# Fitting an antibody to an acidic face of ubiquitin-related modifier 1

A tryptophan, the only one in ubiquitin-related modifier 1, marked the target site. It lay between an aspartate and a glutamate, on a face where acidic side chains mingled with leucines. All structures and binding effects described here were predicted by a model, and none was measured experimentally.

The target sequence was: MTELNITLQFSGGMELLFDKQIEIKTSIPSEINGVKTTMKELIEFVKDKHLKERPELFVDGDTVRPGILVLINDADWELEGELEYEVAEGDKIVFISTLHGG

The starting antibody Fv was: VH: QVQLVQSGAEVKKPGSSVKVSCKASGYTEILRAIHWVRQAPGQGLEWIGVISLFTGQTAYNQKFKGRATITADKSTSTAYMELSSLRSEDTAVYYCARIARSWTTSTTEESVWGQGTLVTVSS VL: QIQLTQSPSSLSASVGDRVTITCSASSSVRSLYWYQQKPGKAPKAWIYKASILESGVPSRFSGSGSGTDYTLTISSLQPEDFATYYCQQLKQGLRTFGGGTKVEIK

The predicted pose of the binder on its target:
């Protein structure tokens, strides 16, 4: 049973949904239900374990709300495979609210 | 309602460079990245690379290593693709595109393609 | 880098026929995308995540597969389905297109 140590960061107002925490160091299993942990599972983990309020401002279905940018190790997750990115030991995941009325 | 409008057709000599522009208009806040894809006459699609409009980071198809440079100017909502050391086999229609996400059916995530820019490389 | 091989490269079929197009990857990919392109037009996104139809795509289209082997099927070919279909994969930020399958109506 392998745990991945990861860093979560929140900015652009996202931190307000997480009790003003701008950084959380945590761990997540490398596999969930026999499947390698991806950003899909990580987002649900973040919602279930760390989100303090207003889940509709963070998630939309299985993923983040469209107005949220996601960085994986300082790279835009769109360059990395988005929900299908396999989370790795030491990953830094940043959630940034950017759609704020323009 | 994002539109991508590309610069006009170009005729270039072998060994020169071309820089194609792609200007975004409309509700551009949903643009995260711009991809470049080309299509030689009568042939298939070939991915060139991508730029993140948020970070400025790029990734390239290895085939174009050292010849393609993708940039963006956030102040004008314009992406650019420059291809150097042109050869006749670089004759193609060059597209910029927002390629739809892998994770949502939201209408704000629809694919949008530019009209294409014909680049002809001939002596 | 992952290569995608489409089969066949072209085909002719009659209206009403069932058409199947395959896409094989040189190594396993997590998901596959399909595009439709008509002559003189930019490609249109058609199927994502191997099997999910984009908005407005007729239900006669379906996609399936996993790992290295994927298919696009048209259950009853219509005249408007005349086009070239491309598969595409995304892995670690890099995208590859297949060579395309041109569907011609007999």

Numbering ran sequentially along each chain, without an antibody scheme. Binder residues are labelled heavy or light, and unlabelled residues belong to the target. Each step was compared with the parent, the best design up to that point.

## Step 1: heavy Q57V

Heavy Gln57, in CDR-H2, hydrogen-bonded to the backbone of Asp74 and Asp76 and rested against Ala75. With valine there, the modelled interface deteriorated sharply, and the antibody could no longer be placed reliably. Valine is shorter and has no side-chain amide, so the swap probably removed an anchor.

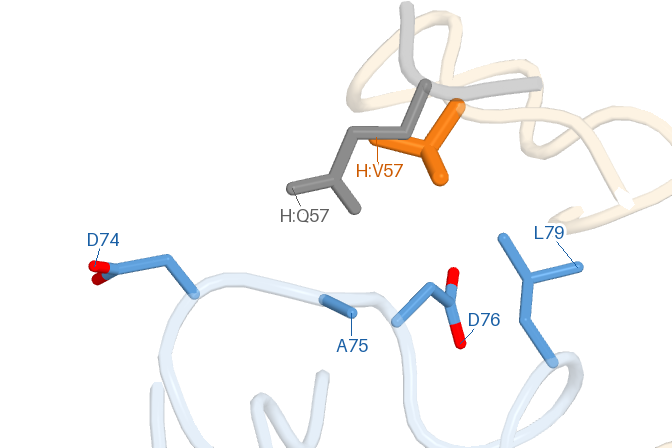
Heavy Q57V is shown with the old side chain in gray, the new in orange, and target Asp74, Ala75, Asp76 and Leu79 in blue. Dashes in these pictures mark polar contacts in a single prediction; a bond that most other predictions lack is treated as absent in the text.

## Step 2: heavy E29T and R32L

In CDR-H1, heavy Arg32 lay against Glu78, while heavy Glu29 had no lasting partner. The modelled interface held about level, and the parent was retained. Neither new residue engaged the target, but the antibody shifted. New contacts, including heavy Leu31 against Gly67 and a hydrogen bond from heavy His35 to Glu78, may have offset the losses.

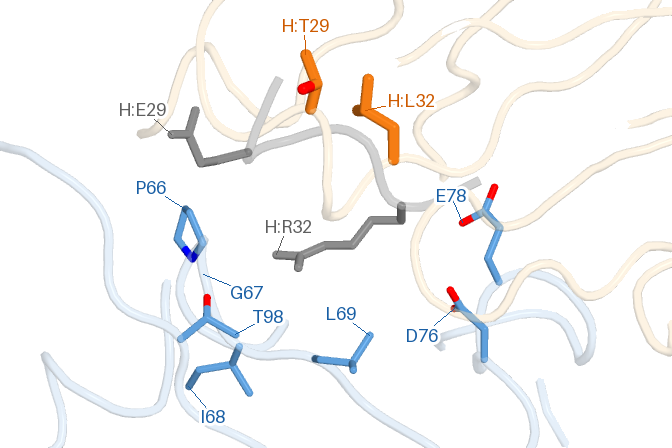
Heavy R32L and E29T are shown with target Gly67, Leu69 and Glu78.

## Step 3: heavy R32S, T55D and S102R

Heavy Arg32 touched Glu78, heavy Thr55 grazed Leu71 and Asp76, and heavy Ser102 in CDR-H3 hydrogen-bonded to Glu82. The modelled interface deteriorated severely, leaving no dependable pose. Repulsion between the new aspartate and Asp76 was plausible, although no swap was isolated.

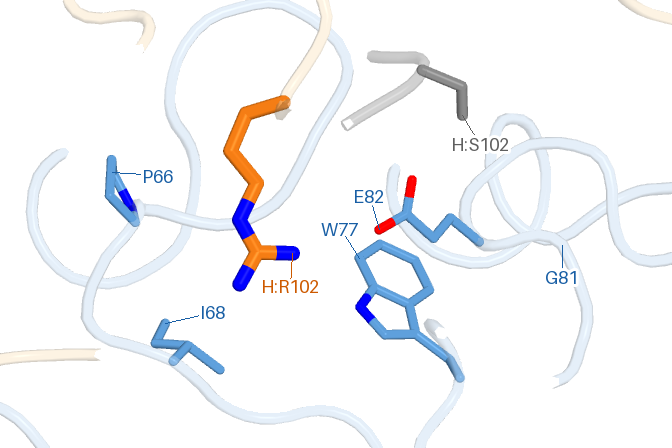
Heavy S102R is overlaid on the parent's pose near target Trp77, Gly81 and Glu82.

## Step 4: heavy T55Y, Q57I and E109V

Heavy Gln57 held the target backbone, whereas heavy Thr55 only brushed Leu71 and Asp76, and heavy Glu109 in CDR-H3 skimmed Pro66. A large deterioration of the modelled interface followed, with the placement uncertain. As in step 1, losing the glutamine's amide may have been enough.

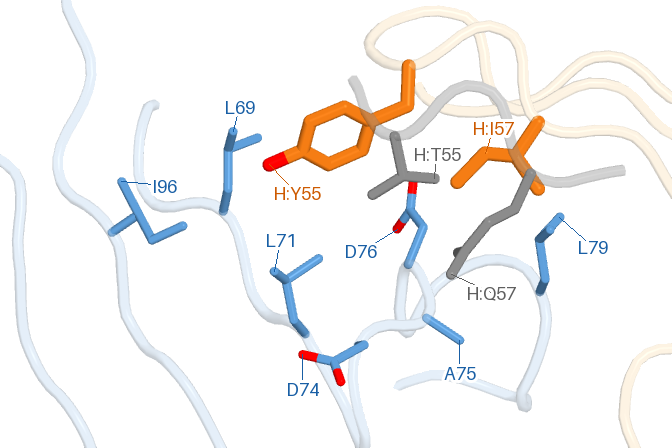
Heavy Q57I and T55Y are shown near target Leu71, Asp74 and Asp76.

## Step 5: heavy T55D and light R30N

Heavy Thr55 bordered Leu71 and Asp76, and light Arg30 in CDR-L1 leaned on Glu86. The modelled interface deteriorated greatly, and no reliable pose emerged. Adding an acid and removing a base both made the binder more negative, which probably suited this acidic face poorly.

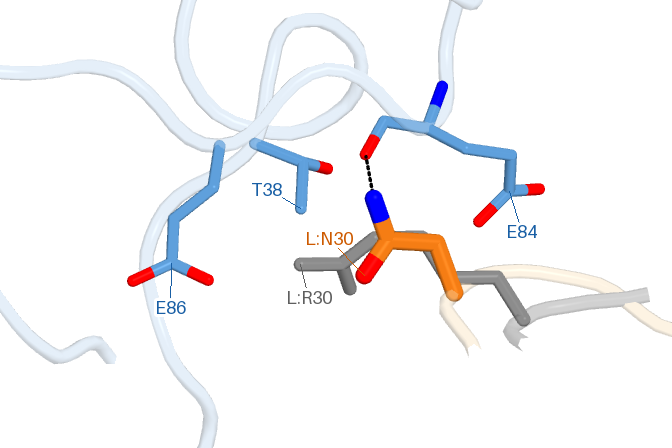
Light R30N is shown with target Thr38, Glu84 and Glu86.

## Step 6: heavy S52D and light S31G

Heavy Ser52 in CDR-H2 hydrogen-bonded to Asp76, while light Ser31 in CDR-L1 just reached Glu84. The pair made the modelled interface deteriorate sharply, with no trustworthy placement. A likely cause was the exchange of a hydroxyl donor for a carboxylate facing Asp76, though the glycine could have contributed.

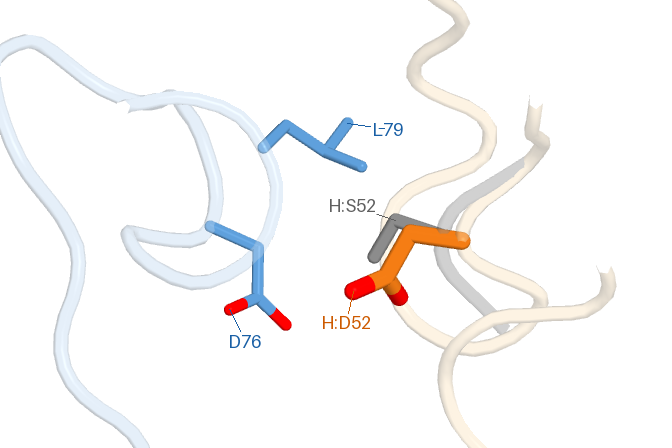
Heavy S52D is shown beside target Asp76 and Leu79.

## Step 7: heavy R32W and F54V, light G93H

Heavy Arg32 met Glu78, heavy Phe54 in CDR-H2 covered Leu69, and light Gly93 in CDR-L3 grazed Leu79 and Glu80. The modelled interface deteriorated steeply and the pose became uncertain. Lost hydrophobic cover or added bulk could each have been responsible.

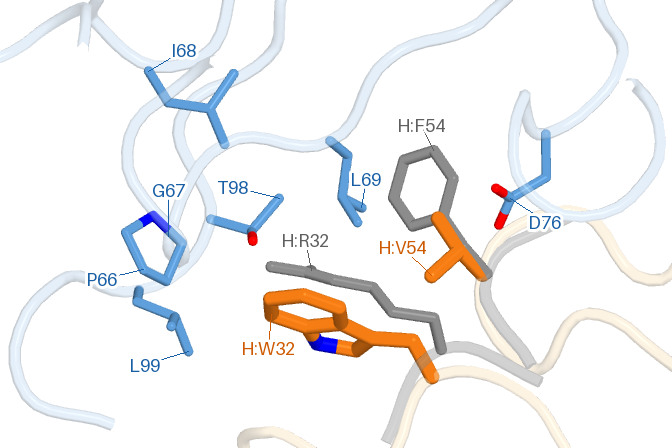
Heavy R32W and F54V are overlaid on the parent's pose near target Gly67, Leu69 and Thr98.

## Step 8: heavy W103G

Heavy Trp103 in CDR-H3 lay against Thr63, Trp77 and Leu83. With glycine in its place, the modelled interface improved, and this variant became the parent. The glycine only brushed Asp62 and Leu83, and light Lys49 came near the similarly charged Lys40, so these contacts did not explain the gain. Removing the bulky ring may have let the loop settle differently.

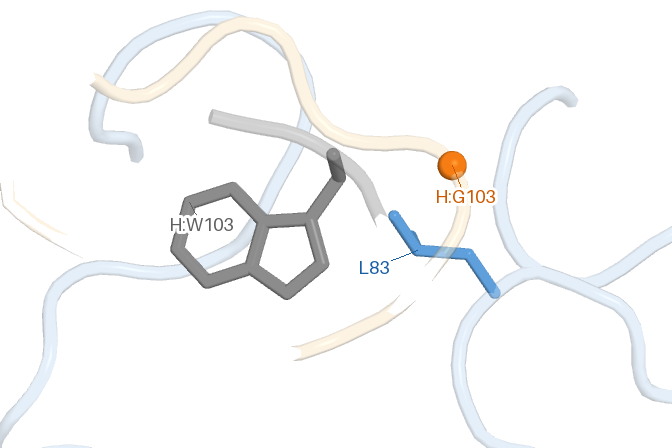
Heavy W103G is shown near target Leu83, with the old binder overlaid on the new pose.

## Step 9: heavy S52K and S106K, light R30E

In the new parent, heavy Ser52 hydrogen-bonded to Asp76, heavy Ser106 in CDR-H3 did the same to Asp60, and light Arg30 touched Thr38. The modelled interface deteriorated severely, without a credible pose. Despite their complementary charge, the lysines may have been too long for these positions, and the glutamate added an acid near an acidic surface.

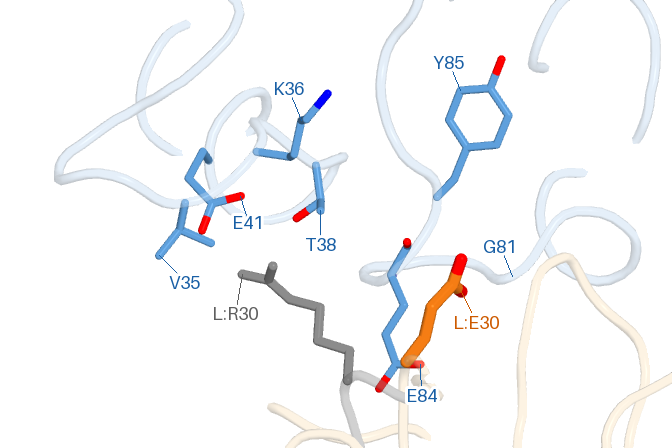
Light R30E is overlaid on the parent's pose near target Thr38, Glu41 and Glu84.

## Step 10: heavy T104S and light L90I

Heavy Thr104 in CDR-H3 sat loosely by Asp60, Asp62, Thr63 and Leu83, and light Leu90 in CDR-L3 rested on Gly81. The modelled interface improved, and both swaps were carried forward. The serine hydrogen-bonded to Asp60, while the isoleucine had no steady partner. Heavy His35 bonded to Glu78, and heavy Phe54 extended onto Leu71 and Ile96, suggesting better seating that could be credited only to the pair.

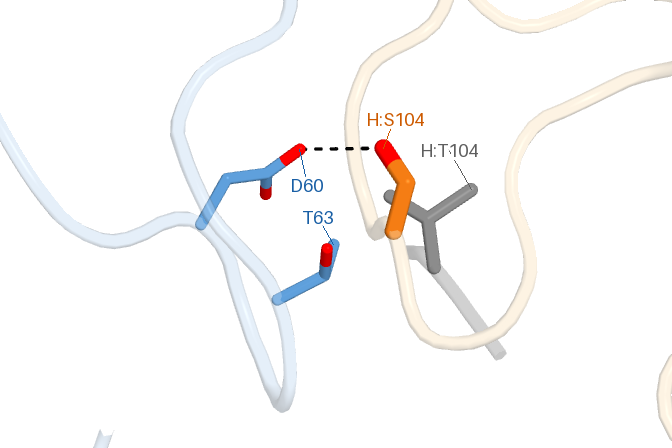
Heavy T104S is shown in the new pose with target Asp60 and Thr63.

## Step 11: heavy T55L and R101L

Heavy Thr55 still grazed Leu71 and Asp76. Heavy Arg101 in CDR-H3 lay on Trp77 and hydrogen-bonded to the backbone of Arg65 and Ile68. With two leucines, the modelled interface deteriorated. The antibody shifted, setting heavy Leu55 against Asp76 and heavy Leu101 against Glu82, where nonpolar side chains were probably poor partners.

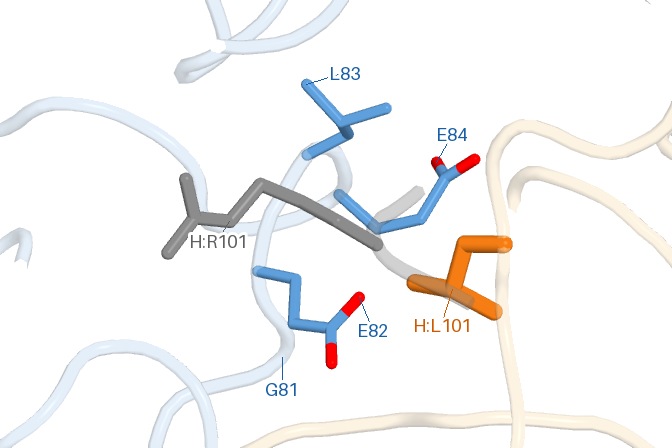
Heavy R101L is shown in the new pose near target Gly81, Glu82 and Leu83.

## Step 12: heavy F54L, R101L and S102L

Heavy Phe54 spanned Leu69, Leu71 and Ile96, heavy Arg101 held Trp77 and the target backbone, and heavy Ser102 skimmed Thr63, Glu82 and Leu83. Here the modelled interface deteriorated greatly. Heavy Leu54 reached only Leu69, heavy Leu101 met Gly81, and heavy Thr105 lost its hydrogen bonds to Asp60. Hydrophobic and polar losses probably compounded one another.

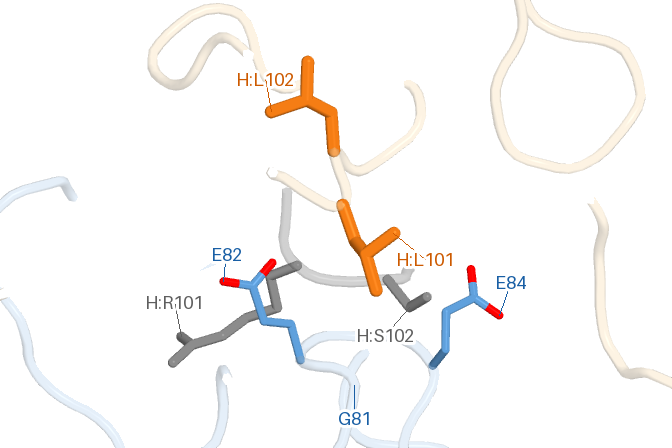
Heavy R101L and S102L are shown in the new pose with target Gly81, Glu82 and Glu84.

## Step 13: heavy E29L and S104I, light R30W

Heavy Glu29 brushed Leu99, heavy Ser104 bonded to Asp60, and light Arg30 formed a salt bridge with Glu41. The modelled interface was about as good as before, so the parent stayed. The leucine found no partner, but the isoleucine lay against Asp60, Thr63 and Pro66, and the tryptophan against Glu84. Added packing apparently balanced the lost polar bonds.

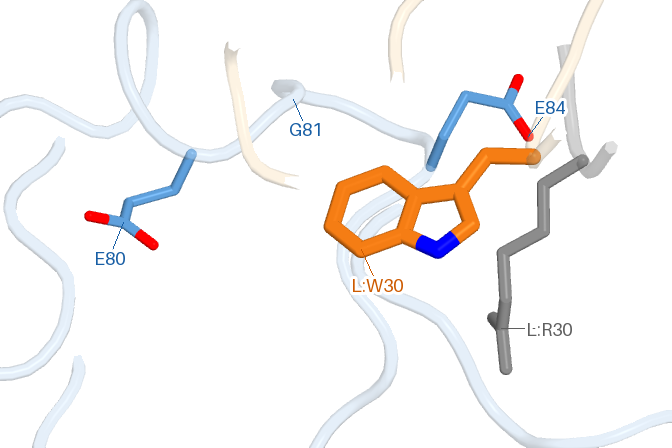
Light R30W is shown in the new pose near target Glu80, Gly81 and Glu84.

## Step 14: heavy T107Y

Heavy Thr107 in CDR-H3 had no persistent target contact. On its swap to tyrosine, the modelled interface deteriorated. The tyrosine also stayed unengaged, while light Arg30 gained a hydrogen bond to Thr38 and light Lys49 a salt bridge to Asp62. These contacts did not account for the decline.

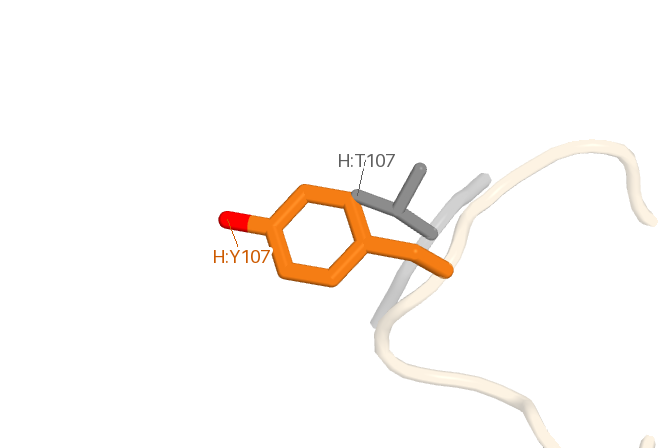
Heavy T107Y is shown with no target residue close enough to draw.

## Step 15: heavy R101L, light R30S and K91H

Heavy Arg101 engaged Arg65, Ile68 and Trp77, light Arg30 paired with Glu41, and light Lys91 in CDR-L3 had no regular partner. The modelled interface deteriorated. In a shifted pose, the leucine rested on Gly81 and Glu82, and neither new light-chain residue held the target. Removing three positive charges plausibly reduced the predicted attraction.

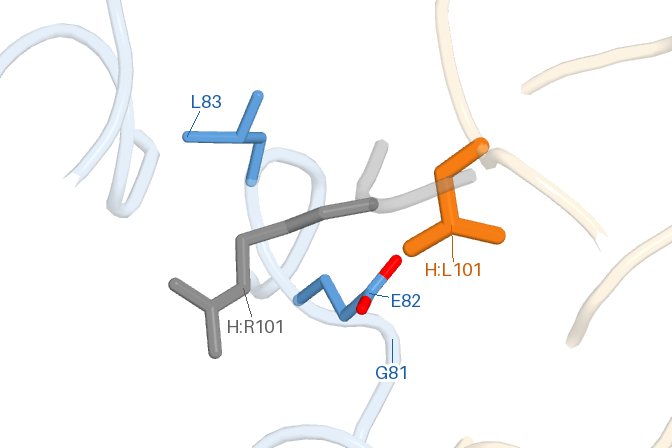
Heavy R101L is shown in the new pose beside target Gly81, Glu82 and Leu83.

## Step 16: heavy E29A and F54I, light K91Y

Heavy Phe54 covered Leu69, Leu71 and Ile96, heavy Glu29 grazed Leu99, and light Lys91 was unengaged. A steep deterioration of the modelled interface resulted. The isoleucine kept only Leu69, the alanine had no partner, and the tyrosine just reached Glu86. As in step 12, an aliphatic side chain seemed unable to match the ring's reach, although neither step isolated it.

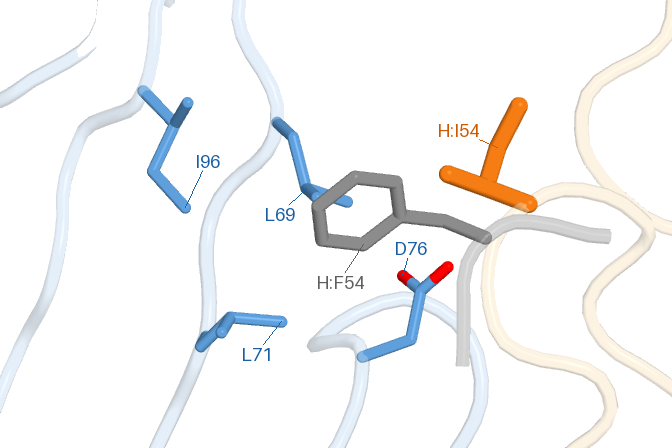
Heavy F54I is shown with target Leu69, Leu71, Asp76 and Ile96.

## Step 17: light S31N

Light Ser31 made no stable contact in this parent. With asparagine there, the modelled interface deteriorated sharply. The new side chain both touched Glu84 and hydrogen-bonded to it, so the contacts left the result unexplained. An extra hydrogen bond was no guarantee of a better prediction.

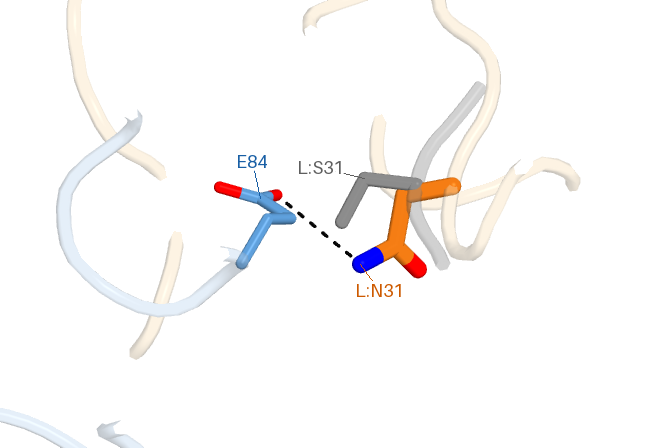
Light S31N is shown in the new pose beside target Glu84.

## Step 18: heavy E29F and T107Y, light Y33A

Heavy Glu29 skimmed Leu99, while heavy Thr107 and light Tyr33, in CDR-L1, had no lasting partners. The modelled interface improved, and all three swaps were kept. None of the new residues held the target, so the effect was probably indirect. Heavy Leu31 settled against Gly67, Leu69 and Thr98, as heavy Arg32 left Leu69 and heavy Arg101 released the target backbone. Since heavy T107Y alone had been harmful, the gain appeared to require one or both of its companions.

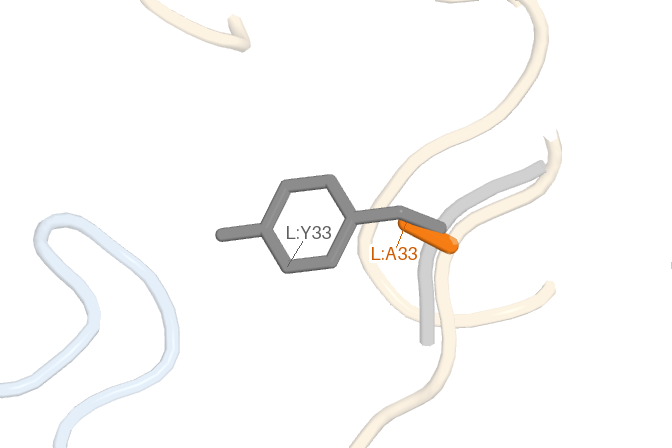
Light Y33A is shown in the new pose, with no target residue near enough to draw.

## The resulting design and the preferences of the site

Step 18 gave the best design, with a modelled interface greatly improved over the start. It carried heavy E29F, W103G, T104S and T107Y, with light Y33A and L90I.

Its sequence was: VH: QVQLVQSGAEVKKPGSSVKVSCKASGYTFILRAIHWVRQAPGQGLEWIGVISLFTGQTAYNQKFKGRATITADKSTSTAYMELSSLRSEDTAVYYCARIARSGSTSYTEESVWGQGTLVTVSS VL: QIQLTQSPSSLSASVGDRVTITCSASSSVRSLAWYQQKPGKAPKAWIYKASILESGVPSRFSGSGSGTDYTLTISSLQPEDFATYYCQQIKQGLRTFGGGTKVEIK

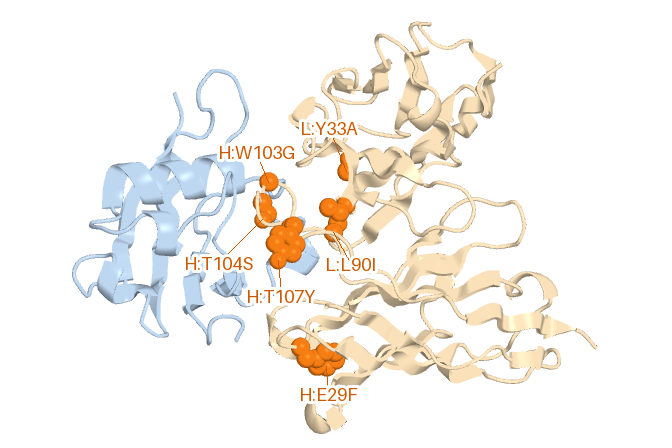
The final complex is shown with the target in pale blue, the binder in pale orange, and side chains changed from the start as orange spheres.

The predictions favored well-placed hydrogen-bond donors: heavy Gln57 at the backbone of Asp74 and Asp76, and small hydroxyl side chains at heavy Ser52 for Asp76 and at heavy Ser104 and Thr105 for Asp60. They also favored hydrophobic cover, with aromatic heavy Phe54 on Leu69 and Leu71, heavy Leu31 on Leu69, and heavy Val50 on Leu79. Glycine did better than tryptophan at heavy position 103, where its backbone finally bonded to that of Asp62.

Basic residues met the target's glutamates in the final model. Heavy Arg101 paired with Glu82 while lying on Trp77, heavy Arg32 with Glu78, light Arg30 with Glu86, and light Lys49 with Glu41. Heavy Arg32 and light Arg30 were each replaceable in one combination, whereas every variant lacking heavy Arg101 fared worse.

The predictions disfavored branched nonpolar residues at heavy position 57 and asparagine at light position 31. On the weaker evidence of combined swaps, they also argued against charge at heavy position 52, aspartate at heavy position 55, leucine at heavy position 101, and loss of the ring at heavy position 54.